# Antibody side chains on a helical face of RelE

The antibody Fv in this series covered a mostly helical surface near the N-terminus of the bacterial toxin RelE. Aliphatic and aromatic side chains lay there among acidic and basic ones.

Target sequence: MRCSLISKVKLGEFWERHSDAEDALRDWYNFASKANWKNLVEVQGRYPKAEAVGNFTVFNIKGNKYRLIADINYSRQTIFVKYILSHAEYNKENWKNDPYF

Starting Fv: VH: QVQLVQSGAEVKKPGASVKVSCKGSGYISTRRYIHWVRQAPGQRLEWIGEIYPKNGNTKYNQKFKGRVTLTVDISASTAYMELSSLRSEDTAVYYCARQGHQYGLRTLLIWGQGTLVTVSS VL: DVVMTQSPLSLPVTPGEPASISCRSSQSLVDSDGDNLLNWYLQKPGQSPQLLIYGASIRASGVPDRFSGSGSGTDFTLKISRVEAEDVGVYYCMQSLPTPFTFGQGTKVEIK

In silico complex, binder last:
């Protein structure tokens, strides 16, 4: 799967502020960038707690501490990281206001 | 926050060696390259080399032809650059810089204050 | 080694005017992900260099939005939309694709 430059920027900026997330997010990126996921079931093969919410896929990062919210296009084999949020920020659901939700 | 503090200015004779230290404060990751860069008076910046603290792997600019050695003491959060067989043209300010957090986008993000090394006969 | 060439080398400017700095590389700076490994640094008088722009176009944290970068491949531009007195110093482009990392000659921006 191809990640955009903007996704790389979001990852780096998040772990600059949240250093305990860096290893988990780097592992996610390394796996996702090499993956050929065809559907959510294949995503869940590696990330069993991943879930579709609206048009987005939500991943747990560092257990329940963080959420990575991605727009996955399976036909184009692309991933856009939309948000990386703390558990508290995720529960506020402001990310559901995204025009692509 | 993260800062890099370098050792003080040095005056050396030709043929001598110099060892410049670069101590990190705040959060220091062993998963960030430490780079060394110098600037001779009135000249452009010149990359010397890099070291990956976790495993000690190095790359050097060939211009220095084995005269430079980069090391890291992880327990002291300190990187070192040693330059041997000094010549007058090695007179420069020497900087350490830590590679940035931007994954795959190699940046020199956090810089030390610089160390003036003067080589004079 | 990749040769980095800046122009102009000296850029006197009146405060409030735009400024534009060109940087060219002797080979493409596009990596295997399609990203341009081109950085811009500012060295203010008596200071260490500071990162302004990375990935050709992304502003580093805390850099004002009057700074913008553009270009790809071998041709890159840094623009300052409205120069302020604190923007004086020497601007360097740097490539980070192959080692050794290499810098341009620098562009000295000064108030006239």

All structures and changes in binding described here came from computation, not experiment. H: and L: mark the antibody's heavy and light chains, and unprefixed residues belong to RelE. Numbering is sequential along each chain. Each trial was compared with the template, the best design up to that point.

## 1. H:His101Pro

In CDR-H3, H:His101 lay against Gly12 and Glu16, hydrogen-bonded to Glu16 and made a backbone hydrogen bond with Trp15. The proline variant was predicted to bind more weakly. It could not be placed reliably on RelE, so the cause remained uncertain.

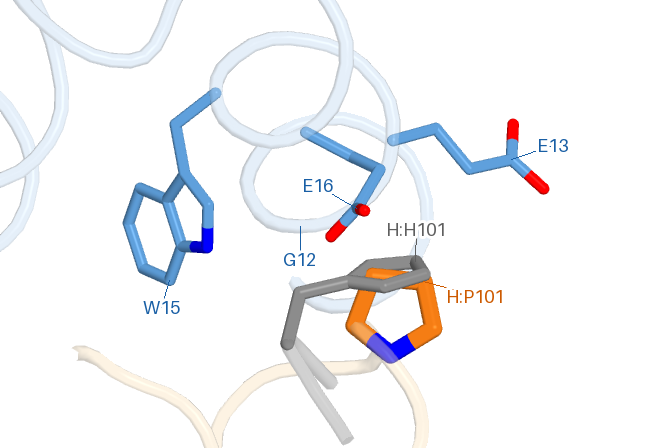
H:His101Pro beside Gly12, Trp15 and Glu16, with the old side chain gray, the new one orange and target residues blue. Dashes in these pictures mark polar contacts in a single prediction; a bond that most other predictions lack is treated as absent in the text.

## 2. H:His101Pro + H:Tyr103Ile + H:Gly104Thr

The same swap was joined by two nearby. H:Tyr103 had rested on Trp15, Arg26 and Tyr29 and hydrogen-bonded to Asn30, while H:Gly104 had no lasting contact. This combination was predicted to bind far more tightly and became the template.

Proline kept the histidine's packing and backbone bond, isoleucine met Leu11, Trp15 and Tyr29, and threonine hydrogen-bonded to Lys8. L:Asp33 also gained a backbone hydrogen bond with Arg2. No single swap could be credited from this trial.

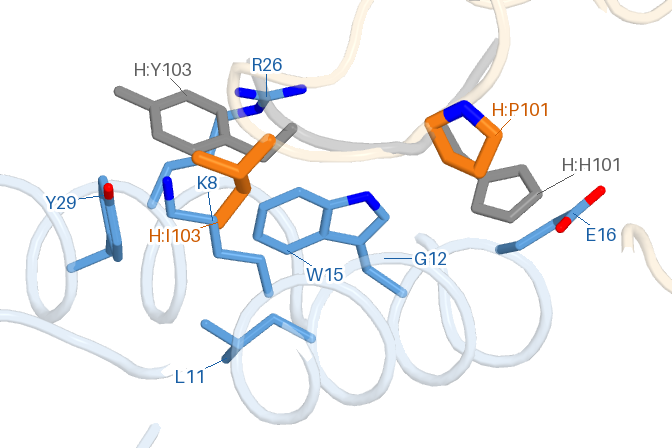
H:His101Pro + H:Tyr103Ile among Leu11, Gly12, Trp15, Glu16 and Tyr29.

## 3. H:Ile103His

H:Ile103 sat against Leu11, Trp15 and Tyr29. With histidine there, the Fv was predicted to bind much more weakly. No dependable binding geometry emerged, but a small polar ring may have been a poor match for those hydrophobic neighbours.

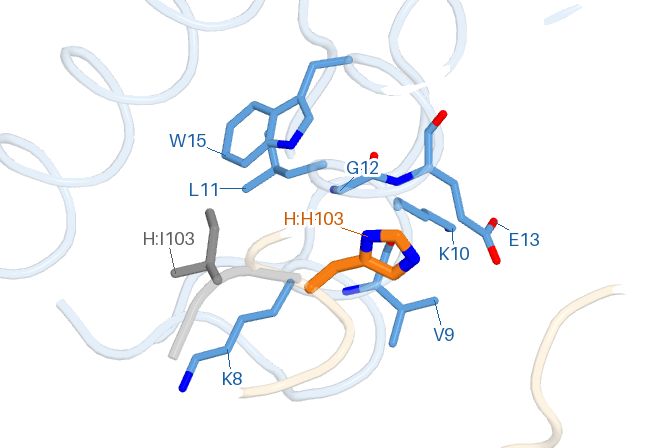
H:Ile103His overlaid on the template's pose, near Lys8, Leu11 and Trp15.

## 4. H:Thr104Ala

H:Thr104 hydrogen-bonded to Lys8. Trimming it to alanine weakened predicted binding. The methyl group found no steady partner, which suggested that threonine's polar contact had contributed to the gain in trial 2.

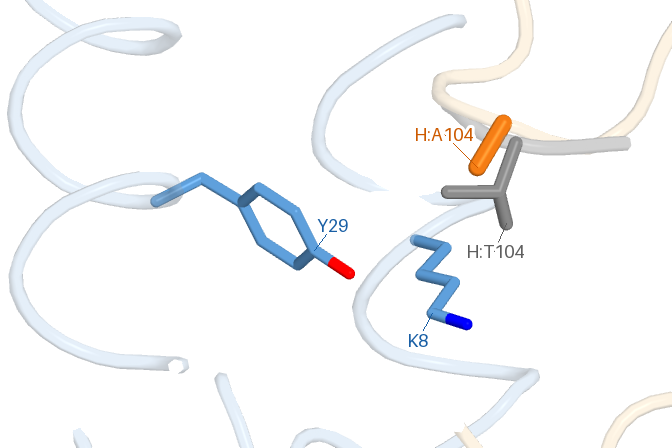
H:Thr104Ala with Lys8 and Tyr29.

## 5. H:Ile103Phe

Phenylalanine replaced the isoleucine lying on Leu11, Trp15 and Tyr29. The variant was predicted to bind far more weakly, and its position on RelE was uncertain. Hydrophobicity alone was apparently insufficient here.

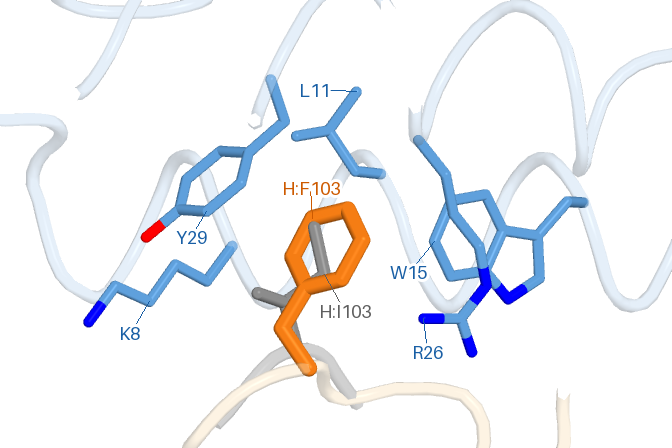
H:Ile103Phe near Leu11, Trp15, Arg26 and Tyr29.

## 6. L:Tyr54Ile

The framework residue L:Tyr54 leaned on Val9. The isoleucine variant was predicted to bind more tightly and was carried forward. Its new side chain only grazed Leu5 and Val9, while H:Gln102 came against Val9 and H:Ile103 lost Leu11. Removing the bulky ring may have let CDR-H3 settle differently.

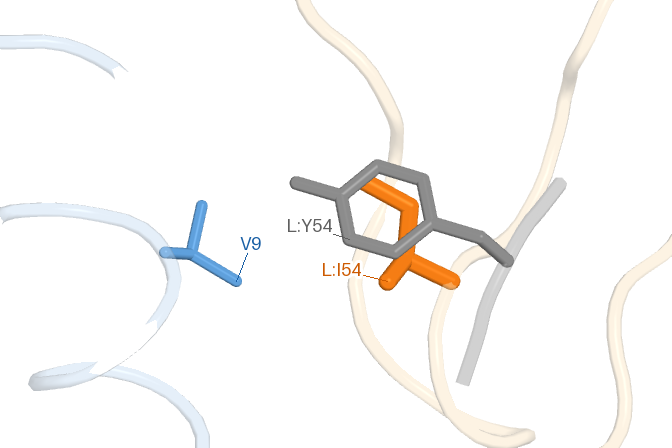
L:Tyr54Ile next to Val9.

## 7. L:Asp35Ala

In CDR-L1, L:Asp35 touched Leu5 and formed a salt bridge with Lys8. Predicted binding fell sharply with alanine, which scarcely reached Lys8. L:Asp31 took up a bridge to that lysine, and H:Thr104 and L:Asp33 gained contacts with Tyr29, without making up the loss. The carboxylate's exact placement therefore seemed to matter.

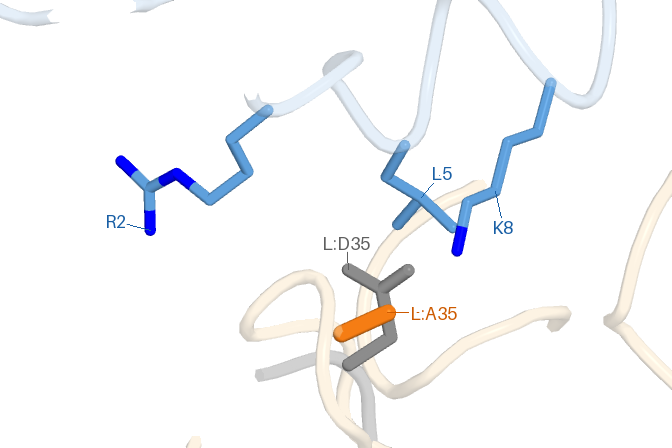
L:Asp35Ala with Arg2, Leu5 and Lys8.

## 8. H:Arg98His

At the base of CDR-H3, H:Arg98 formed a salt bridge with Glu16. The swap gave an Fv predicted to bind much more weakly. Histidine held no persistent contact, probably because it is shorter and mostly uncharged at neutral pH.

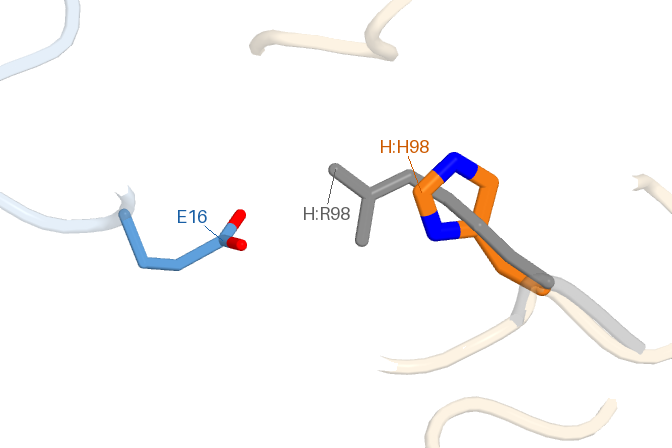
H:Arg98His and Glu16.

## 9. H:Pro101His

H:Pro101 covered Gly12 and Glu16 and shared a backbone hydrogen bond with Trp15. With the original histidine restored, the design was predicted to bind more weakly. Instead of resuming its earlier contacts, histidine lay on Trp15 and hydrogen-bonded to Arg26. Taken with trial 1, this implied that proline's value depended on the surrounding residues, perhaps through the loop's shape.

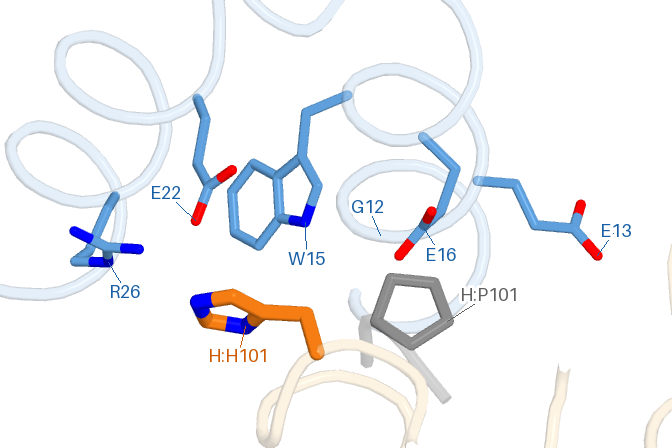
H:Pro101His among Gly12, Trp15, Glu16 and Arg26.

## 10. H:Tyr27Phe + H:Leu105His + L:Ser61Arg

H:Tyr27 in CDR-H1 brushed Ser19, H:Leu105 in CDR-H3 rested on Leu5, and L:Ser61 in CDR-L2 just reached Glu13. Together the swaps weakened predicted binding.

Phenylalanine had no stable contact, histidine stayed on Leu5, and arginine lay against the like-charged Arg17. H:Ile103 regained Leu11, but H:Thr104 lost its bond to Lys8. That loss or charge repulsion could have been responsible, though the swaps were not tested separately.

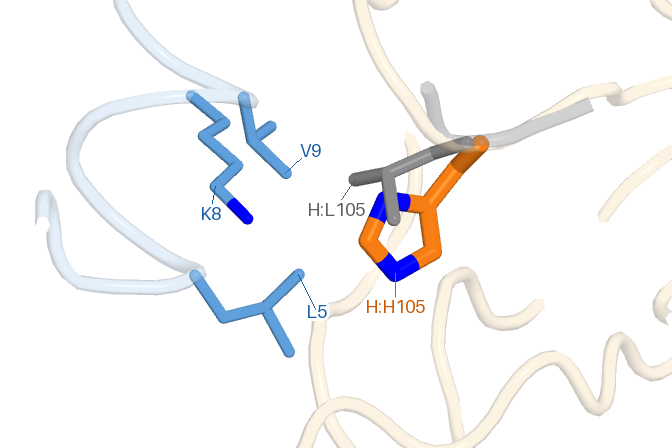
H:Leu105His beside Leu5, Lys8 and Val9.

## 11. H:Ile103Tyr

In this template H:Ile103 contacted Trp15 and Tyr29. Returned to tyrosine, the Fv was predicted to bind more tightly, making it the new template. The ring lay against Trp15 and Arg26, and the residue hydrogen-bonded to Asn30. H:Gln102 left Val9 to rest on Lys8 and bond to its backbone.

A hydroxyl able to reach Asn30 might explain why tyrosine fared better than phenylalanine or histidine, although those were tried before L:Tyr54Ile.

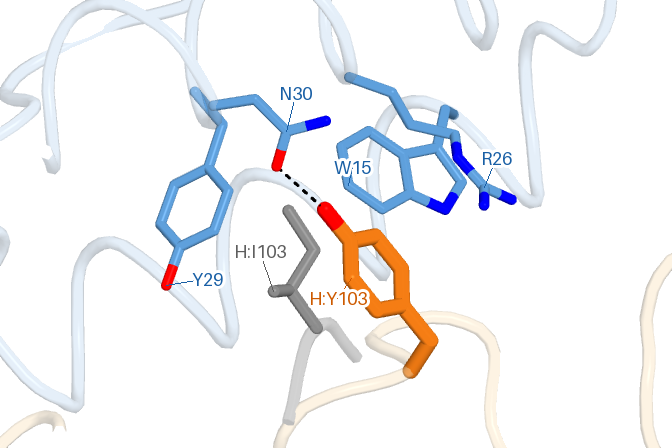
H:Ile103Tyr with Trp15, Arg26, Tyr29 and Asn30.

## 12. L:Gly55Ile

L:Gly55 in CDR-L2 made only glancing contact with Leu5. Isoleucine left the design predicted to bind far more weakly, with no trustworthy model of the complex. A branched side chain may have lacked room or strained the backbone.

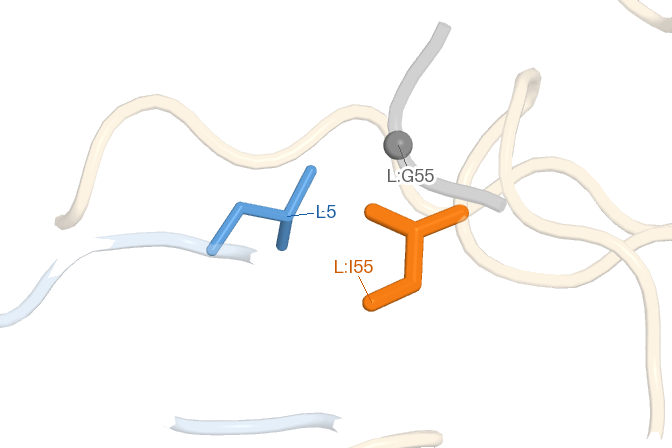
L:Gly55Ile near Leu5.

## 13. L:Ile58Asp

Further along CDR-L2, L:Ile58 covered Leu5, Ile6 and Val9. Predicted binding was much weaker with aspartate. The variant had no well-defined placement, but burying a charge against these aliphatic residues would probably be costly.

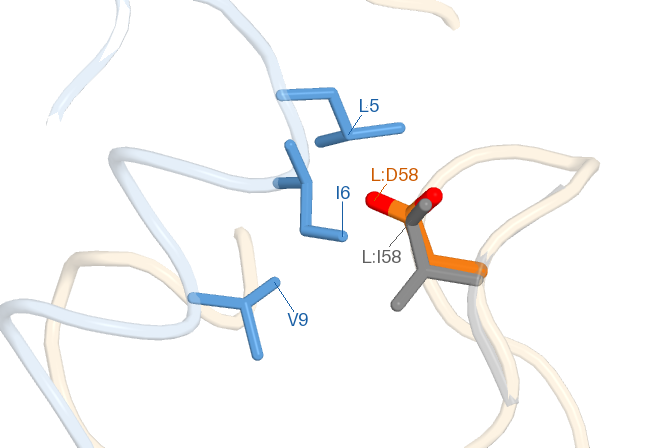
L:Ile58Asp overlaid on the template's pose, with Leu5, Ile6 and Val9.

## 14. H:Pro101Asn

H:Pro101 still lay on Gly12 and Glu16, its backbone bond with Trp15 intact. The asparagine variant was predicted to bind far more weakly. Its contacts could not be assigned with confidence; the loop may by then have relied on proline's rigidity and compact ring.

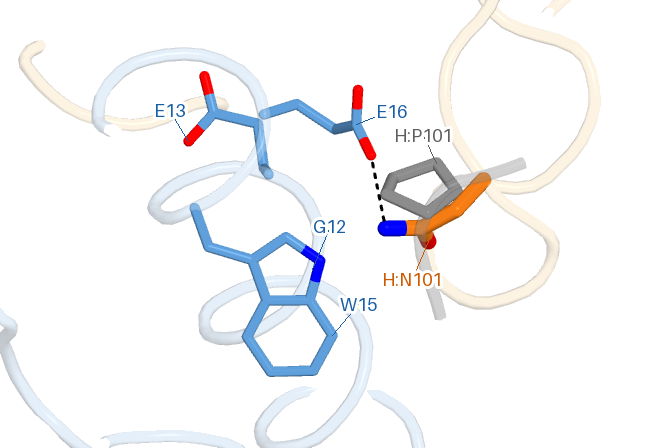
H:Pro101Asn beside Gly12, Glu13, Trp15 and Glu16.

## 15. L:Asp33Gln

L:Asp33 in CDR-L1 had a salt bridge with Lys8 and a backbone hydrogen bond with Arg2. With glutamine, the Fv was predicted to bind more weakly. The backbone bond survived and glutamine hydrogen-bonded to Lys8 and Tyr29, but a neutral amide apparently could not replace the charge pairing.

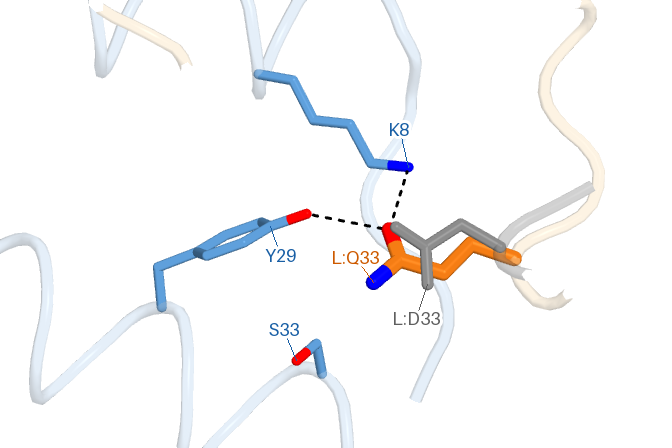
L:Asp33Gln with Lys8, Tyr29 and Ser33.

## The resulting design and the surface's preferences

The best design was the template from trial 11, predicted to bind far more tightly than the start through a confidently modelled interface. Its net changes were H:His101Pro + H:Gly104Thr + L:Tyr54Ile.

Final Fv: VH: QVQLVQSGAEVKKPGASVKVSCKGSGYISTRRYIHWVRQAPGQRLEWIGEIYPKNGNTKYNQKFKGRVTLTVDISASTAYMELSSLRSEDTAVYYCARQGPQYTLRTLLIWGQGTLVTVSS VL: DVVMTQSPLSLPVTPGEPASISCRSSQSLVDSDGDNLLNWYLQKPGQSPQLLIIGASIRASGVPDRFSGSGSGTDFTLKISRVEAEDVGVYYCMQSLPTPFTFGQGTKVEIK

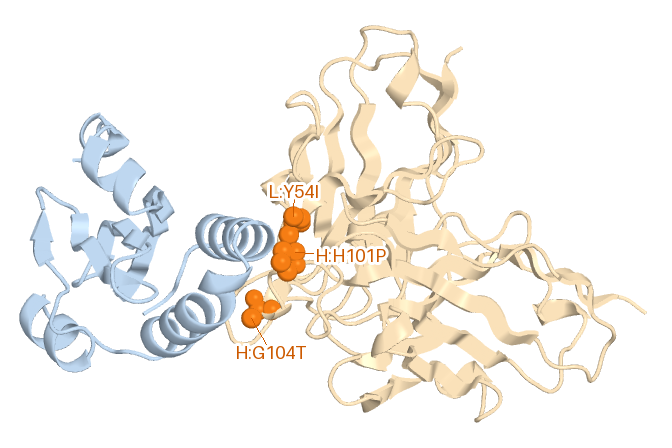
The final complex, with RelE pale blue, the Fv pale orange and side chains that differ from the start as orange spheres.

The predictions favored complementary charges: carboxylates at L:33 and L:35 facing Lys8 and Arg2, and arginine at H:98 opposite Glu16. H:Arg31 and H:Arg32 also bridged to the acidic group of Glu16, Glu22 and Asp23, but were never varied. Over Leu5, Ile6 and Val9, the preferred design used aliphatic side chains at L:54, L:58 and H:105, with glycine at L:55.

In CDR-H3, the predictions favored a tyrosine at H:103 spanning Trp15 to Asn30, a threonine at H:104 bonding to Lys8 and, in that setting, proline at H:101 over Gly12. They argued against neutralizing the tested salt bridges, adding bulk at L:55, putting charge on the aliphatic patch, or treating aromatic residues at H:103 as interchangeable.